The target was a spore photoproduct lyase family protein from Bacillota, possibly a single domain of it. Its binding site combined an exposed β-strand edge with a neighbouring, largely hydrophobic surface of helices and loops. All structures were predicted, and every binding outcome was derived from those models rather than from experiment.

Target sequence: MEHNDKTEIRFTINIQKVRDNFEVRTANINDRIDASIKAIKSDYPVGFIIAPVFIYDGWKDEYKQILFDLKNKLPSDLKHPLTFEVISHRYTMKAKNIINQIFPDNTLPMTEEERTFKYGQFGYGKYVYPKEELNNLKEFFKTTIEEIFPNGKIKYII

Starting 90-residue minibinder: MSDFDFDLDEVLKRLASASPPFVEITLSSDNGSQITIRYNTKSGPPLVIRYKDKDGYEIWIEAPTPNLPFVLNLIQIFLDILDDDDDDDD

The predicted pose of the binder on its target:
């Protein structure tokens, strides 16, 4: 019999030290984890969206640490399998231009020379990490999430 | 194929100019699906994106974000994904 609750809740998580976009170390992962626990205890299906993932020196260790922190704080007896979605950093030129127009001093790392253009369905596209780096990211998150959360469900890593 | 027709420029400018307590933008598709973006400038979670399909199933995405340029980029990312605009994996 299907659960009458039609709502699934996703929480984004990211490393506390996100390069160049946060001038002050702000909220830690624990506040997001605490909110997710409240949703789990209220019988919502809960998932985590690791987004946006930035690639830089040492990024794997930091993302692995947030997954361990999540595992260590979450209850062990889960009614619904946790879901995971992973989204590597990406941008469209349109969004970059709008953001730069409104906030010319922003520090978002939107440098086309470090990216590959990916065509979309409607004749516009987005800049993503190059294929080799994306494959490395996909392998890392798949292996790491399956290791730390063997009962979790990976929706996608993109 | 994207079911949502919206002007990203207008969406992002509306969010960037938000005044307390919040701004809320609802985008609708031809098949009855909806995306609601709520950016809270004073209290509650800073960013909530709700996707609701035509059958009433709902995904509620909650994101705490500390600065506005990052929030705008994140919203563009989620709009692209919820609009099913990533066709490499399709």
């Amino acid at each position: 019999m299907e659960h009458n609750d039609k709502t699934e809740i996703r929480f984004t998580i990211n490393i506390q030290k996100v390069r160049d976009n946060f001038e002050v170390r702000t909220a830690n992962i624990n506040d997001r984890i605490d909110a997710s626990i409240k949703a789990i205890k209220s019988d919502y299906p809960v998932g985590f969206i690791i987004a946006p993932v930035f690639i830089y020196d040492g990024w794997k260790d930091e993302y692995k640490q947030i997954l361990f922190d999540l595992k260590n704080k979450l209850p062990s007896d889960l009614k619904h399998p946790l879901t995971f979605e992973v989204i590597s950093h990406r941008y469209t030129m349109k969004a970059k231009n709008i953001i730069n127009q409104i906030f010319p001093d922003n520090t978002l790392p939107m440098t086309e020379e470090e990216r590959t253009f990916k065509y979309g369905q409607f004749g516009y596209g987005k800049y993503v990490y190059p294929k080799e780096e994306l494959n490395n990211l996909k392998e890392f998150f798949k292996t790491t999430i399956e290791e730390i959360f063997p009962n979790g469900k990976i929706k996608y890593i993109i | 194929m994207s079911d949502f027709d919206f002007d990203l420029d207008e969406v992002l400018k509306r969010l960037a100019s938000a005044s307390p307590p919040f701004v809320e933008i609802t985008l609708s598709s031809d098949n009855g699906s909806q995306i609601t973006i709520r950016y809270n400038t004073k209290s509650g979670p800073p960013l909530v994106i709700r996707y609701k399909d035509k059958d009433g199933y709902e995904i509620w995405i909650e994101a705490p974000t500390p600065n506005l340029p990052f929030v705008l980029n994140l919203i563009q990312i989620f709009l692209d994904i919820l609009d099913d605009d990533d066709d490499d994996d399709d």

In the starting model, binder strand 4 paired with target residues K6 to T12. Binder helix 1 lay against target A95, I98, I102 and F103, while helix 2 ran from target F103 past H89 and R90 to I87. Each variant carried two binder mutations and was compared with the baseline, the best design up to that point.

## Variant 1

Under D55→E and D87→L, the interface was predicted to be about as strong as before, and the baseline was kept. Binder E55 retained the loop's backbone hydrogen bond to target K6, which needs no particular side chain. Binder L87 rested against target Y156, where aspartate had only grazed Q121, but binder D88 lost its salt bridge to target K118. Gain and loss may have cancelled.

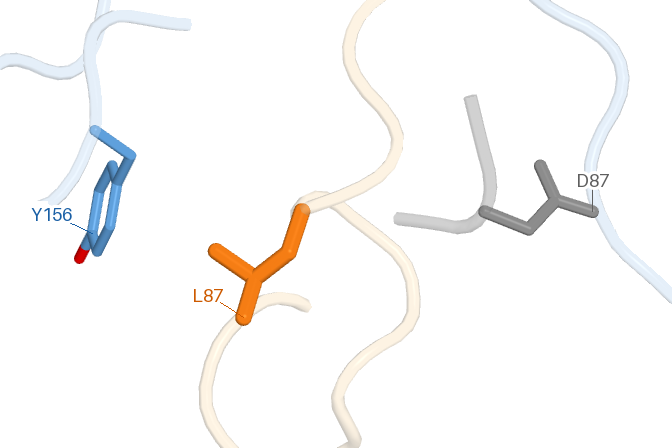
D87→L beside target Y156, with the old binder laid onto the new pose, the old side chain gray, the new one orange and target residues blue. Throughout, dashed lines are the polar contacts of just the one model drawn; some don't hold up in repeat predictions, and the text doesn't count them.

## Variant 2

Given L8→K and E58→P, the binder was expected to bind far worse. In strand 4, E58 had formed backbone hydrogen bonds with target K6 and E8 and also bonded to T7. Proline, which has no amide hydrogen to donate, lost all of these and probably frayed the pairing. In helix 1, K8 gave up the leucine's faint contacts with target T92, A95 and I98.

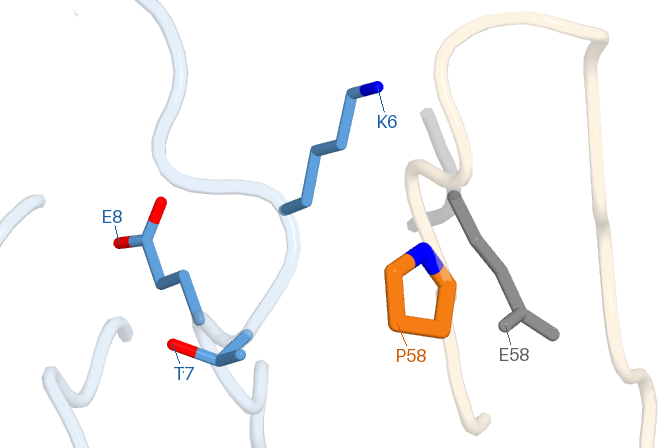
E58→P with target K6, T7 and E8.

## Variant 3

Carrying A16→F and Y57→N, the modelled complex appeared far less stable than the baseline. Helix 1 alanine had fitted against target I102 and F103, whereas phenylalanine made no lasting contact, suggesting too little room for a ring. In strand 4, asparagine kept only a trace of the tyrosine's packing against target K6.

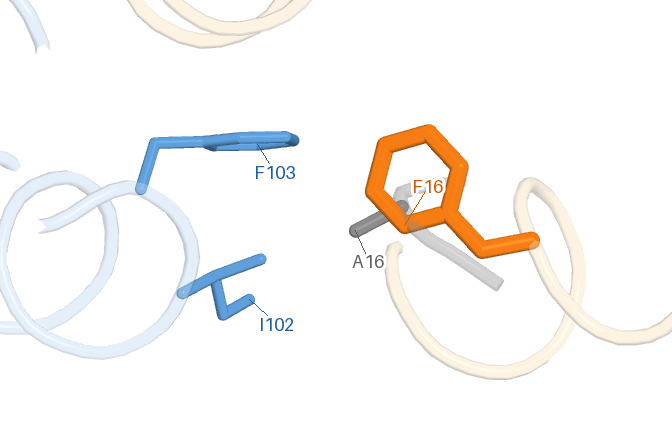
A16→F with target I102 and F103.

## Variant 4

Under A63→S and I77→Q, the predicted interface became weaker. Both residues kept their packing and added a hydrogen bond, strand 4 S63 to target T12 and helix 2 Q77 to the backbone of target R90. However, binder F70 and F78 lost contact with target L108 and T12, respectively. The new bonds may not have repaid the cost of burying polar groups.

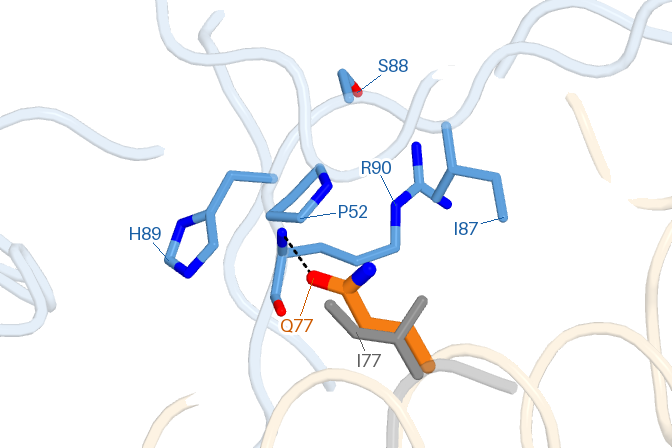
I77→Q with target P52, I87, S88, H89 and R90.

## Variant 5

With I61→G and P64→N, binding was predicted to be far worse. Glycine removed the strand 4 side chain that had lain against target R10 and I49, and N64 met target N28 where proline had met R32. The binder shifted, losing hydrogen bonds to target K6 and T7. Loss of the isoleucine, which favours β-structure, was a plausible cause but was not tested alone.

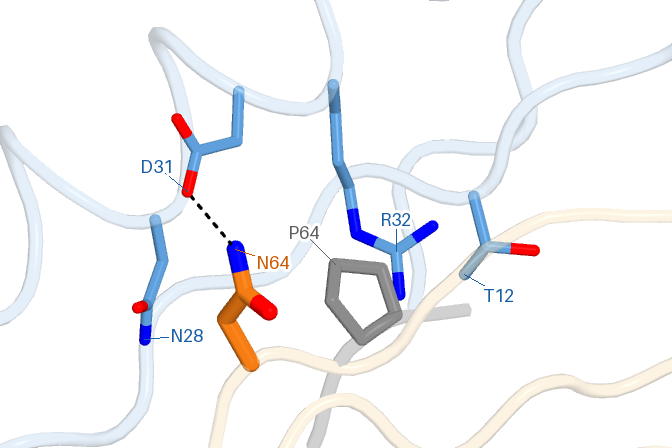
P64→N with target T12, N28, D31 and R32.

## Variant 6

Carrying S19→E and P64→G, the modelled complex appeared more stable, and this design became the baseline. Loop position 19 had no persistent target contact in either form, and G64 only brushed target T12 and R32, giving up the proline's packing against R32. Binder L8 gained target K94, while binder F78 lost target T12 and I87. These contacts did not explain the gain, although glycine may have relaxed the end of strand 4.

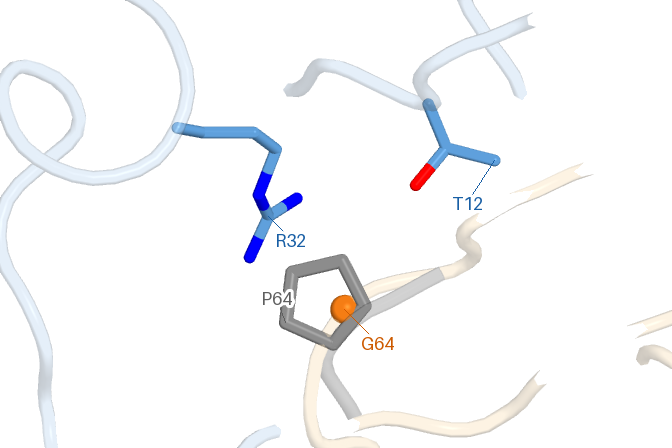
P64→G with target T12 and R32.

## Variant 7

Under K13→L and Q76→E, the interface was predicted to strengthen, and both mutations joined the baseline. In helix 2, E76 kept the glutamine's packing against target Y91, T92 and A95 and added hydrogen bonds to T92, including its backbone. A carboxylate is well suited to accepting such bonds. In helix 1, L13 lightly touched target I98 as well as I102, and nearby binder D9 gained a salt bridge to target K94. Either mutation could have contributed.

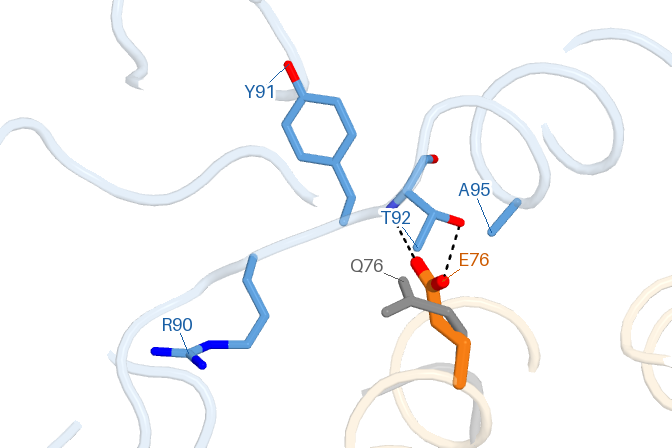
Q76→E with target R90, Y91, T92 and A95.

## Variant 8

Given D80→E and I81→P, the binder was expected to bind worse. Although still acidic, E80 lost the aspartate's salt bridge to target K126 and merely grazed T92. Proline gave up the isoleucine's hydrophobic contacts with target I87 and I158, and may also have distorted the end of helix 2.

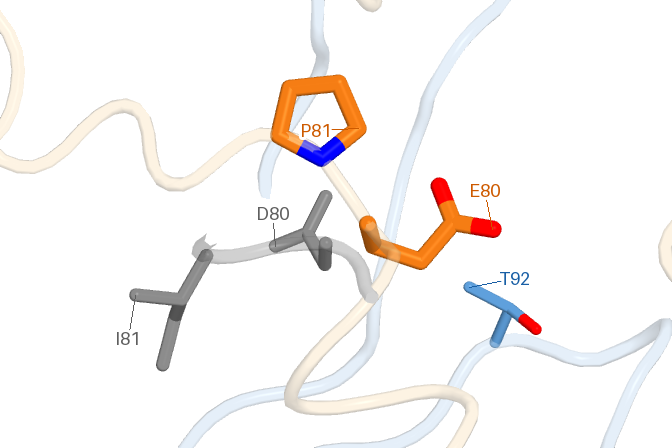
I81→P and D80→E near target T92, with the old binder laid onto the new pose.

## Variant 9

Carrying W60→I and L68→K, the modelled complex appeared as stable as the baseline, which was retained. Strand 4 I60 preserved the backbone bonds to target E8 and R10, with its side chain against T7 instead of I9. Helix 2 K68 lay against target F103 as leucine had, presumably through its aliphatic stem. Both positions thus seemed tolerant of change.

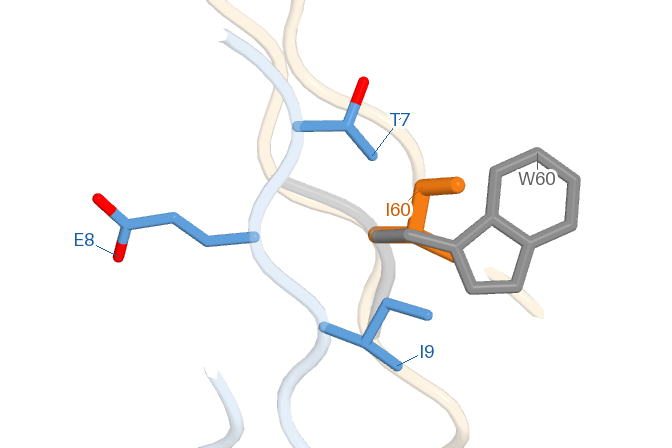
W60→I with target T7, E8 and I9.

## Variant 10

Under I59→K and L68→Y, the computed interface became weaker. Strand 4 K59 kept the isoleucine's contact with target R10 and gained a salt bridge to target E85, but brought a positive charge close to that arginine. Binder Y68 still met target F103, while binder A16 no longer did. Charge repulsion or the added ring may have outweighed the salt bridge.

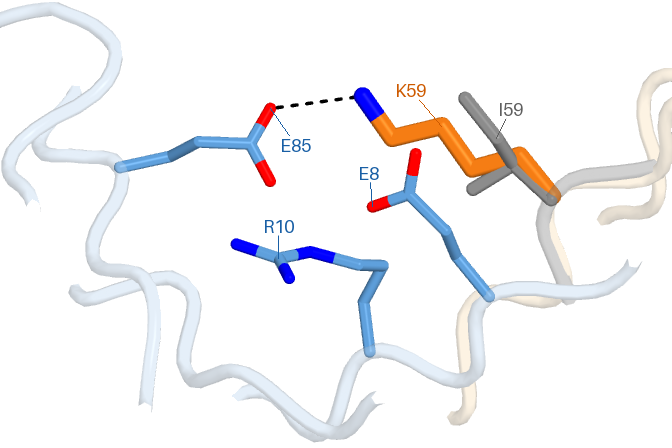
I59→K with target E8, R10 and E85.

## Variant 11

With L12→I and E62→D, binding was predicted to be worse. Strand 4 D62 kept the pairing with target R10 and T12 and added a salt bridge to R32. In helix 1, I12 held target I98 but lost A95, and binder L8 and A16 lost target K94 and F103, respectively. The β-branched isoleucine may have unseated this helix, while aspartate is generally a poor strand former.

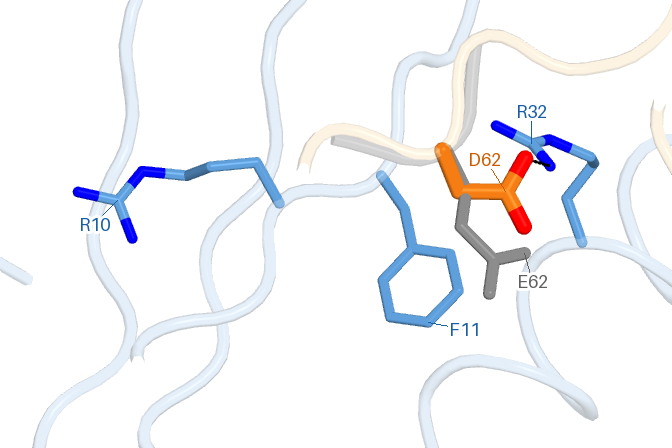
E62→D with target R10, F11 and R32.

## Variant 12

Carrying F6→S and L74→Y, the modelled complex appeared far less stable. Helix 2 leucine had only skimmed target P52, whereas tyrosine lay against it and hydrogen-bonded to target T12 and the A51 backbone. Loop position 6 had no regular target contact either way, yet binder L8 and D9 lost target K94 and I98, respectively. The contacts hardly explained so large a drop, although F6 may have supported the binder's own fold.

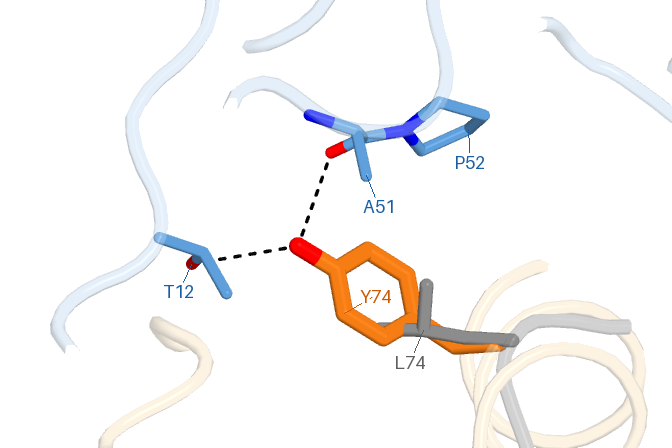
L74→Y with target T12, A51 and P52.

## Variant 13

Under E62→L and F70→V, the predicted interface weakened. Binder L62 preserved the strand pairing and the contact with target F11, and added I9. In helix 2, F70 had spanned target V18, F22, P52 and L108, but valine reached only L108. Underfilling this hydrophobic pocket was the likelier cause.

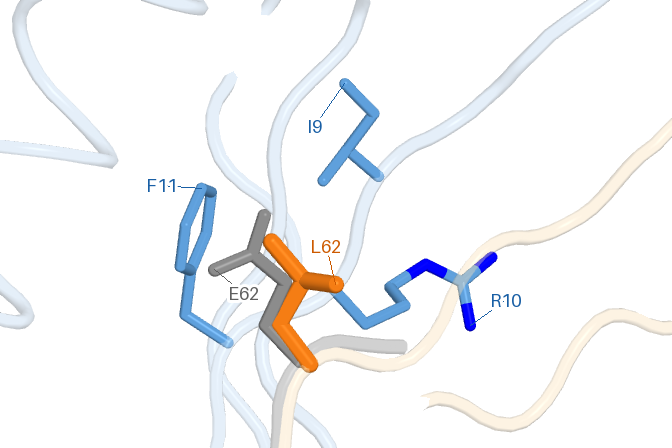
E62→L with target I9, R10 and F11.

## Variant 14

Given L13→A and T65→L, the binder was expected to bind worse. Loop residue L65 kept the threonine's backbone pairing with target V24 and added packing against V24 and A27. Alanine lost the light contacts of L13 with target I98 and I102, and binder L8, D9 and A16 each lost a contact too. A looser helix 1 may have outweighed the gain in the loop.

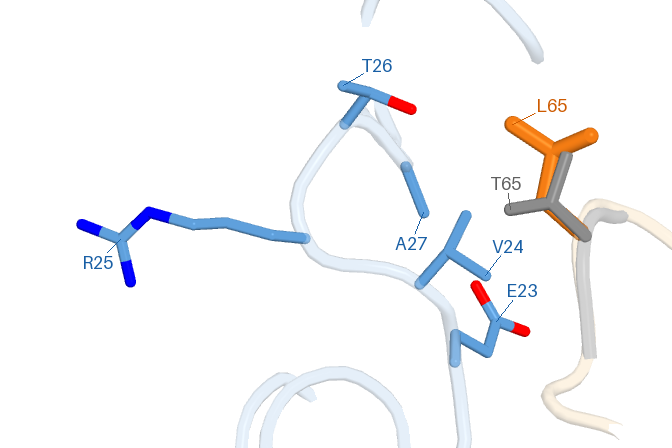
T65→L with target E23, V24, R25, T26 and A27.

## Variant 15

Carrying N67→W and F78→W, the modelled complex appeared far less stable. Loop residue N67 had paired with the backbone of target F22. Tryptophan instead lay against target V24, N106 and L108, and both that pairing and the one between binder T65 and target V24 disappeared. Helix 2 W78 kept target I49 but exchanged T12 for I87. The lost backbone bonds probably mattered more than the added bulk.

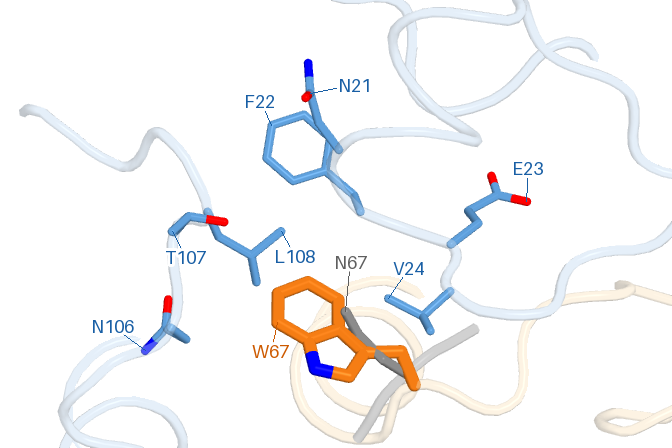
N67→W with target N21, F22, E23, V24, N106, T107 and L108.

## Variant 16

Under N73→W and D80→F, both in helix 2, the interface was predicted to become far weaker. W73 kept the asparagine's hydrogen bonds to target H89 and R90 and added packing, including against P52. F80 traded the salt bridge to target K126 for contacts with T92 and Y124. Binder F70 and E76 lost target V18 and Y91, respectively, suggesting that the rings crowded the helix.

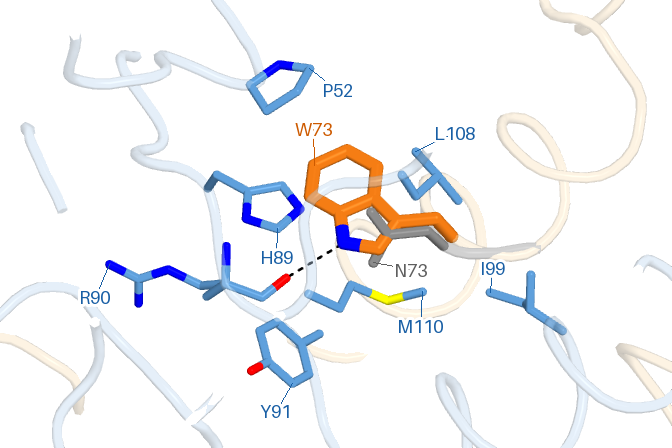
N73→W with target P52, H89, R90, Y91, I99, L108 and M110.

## Variant 17

With A16→V and L72→F, binding was predicted to be worse. Helix 2 F72 extended the leucine's contact with target I99 to I98, I102 and F103. Binder V16 kept target I102 but lost F103, and binder L8 lost target K94. As in variant 3, enlarging position 16 seemed to spoil a close fit, although F72 may also have competed for the same surface.

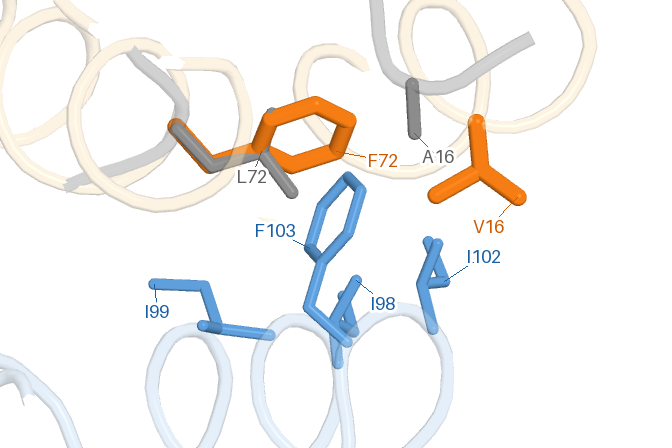
L72→F and A16→V with target I98, I99, I102 and F103.

## Variant 18

Carrying G44→T and D90→M, the modelled complex appeared less stable. Threonine lost the backbone hydrogen bond from binder G44 to target R25, perhaps because this loop needed a conformation that favours glycine. At the binder's C-terminus, methionine replaced the aspartate's contact with target K118 with a backbone hydrogen bond to K131.

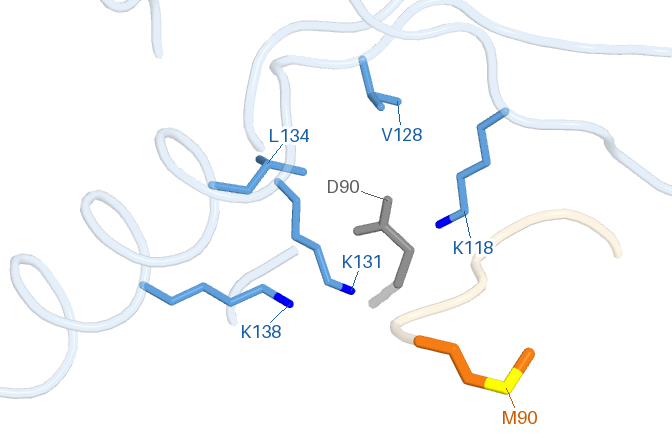
D90→M with target K118, V128, K131, L134 and K138.

## Final design and target preferences

The best design was variant 7, which differed from the start by K13→L, S19→E, P64→G and Q76→E. It had better predicted binding than the start and a confidently modelled interface.

Final sequence: MSDFDFDLDEVLLRLASAEPPFVEITLSSDNGSQITIRYNTKSGPPLVIRYKDKDGYEIWIEAGTPNLPFVLNLIEIFLDILDDDDDDDD

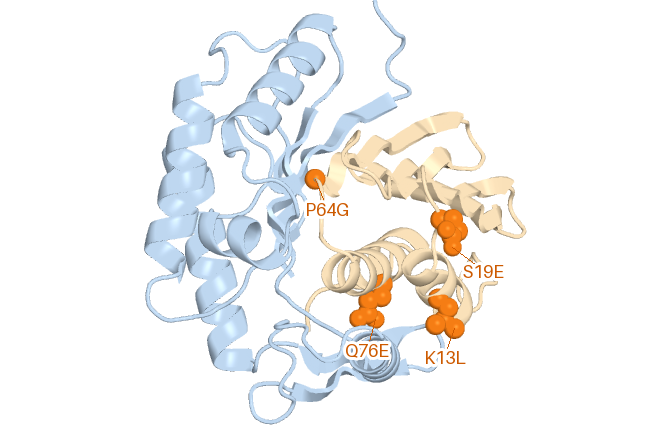
The final complex, with the target pale blue, the binder pale orange and side chains that differ from the start shown as orange spheres.

Because mutations came in pairs, the preferences at individual positions remained inferences. The predictions favoured intact backbone pairing of binder positions 58, 60 and 62 with the target strand from K6 to T12, and of positions 65 and 67 with target V24 and F22. They also favoured uncharged, hydrophobic side chains at 59 and 61 beside target R10, and glycine at 44 and 64.

On helix 2, the models preferred a large aromatic at 70 for the pocket around target F22 and P52, a compact polar residue at 73 for H89, and hydrophobic residues at 77, 78 and 81. Glutamate at 76 suited target T92, and aspartate at 80 suited K126. On helix 1, they preferred leucines at 12 and 13 and alanine at 16 against the target surface from A95 to F103, with acidic D9 beside target K94.

The predictions disfavoured proline within the paired strand or at the end of helix 2, positive charge beside target R10, and added bulk at closely fitted positions. New hydrogen bonds or wider packing often accompanied weaker predicted binding when established contacts were lost.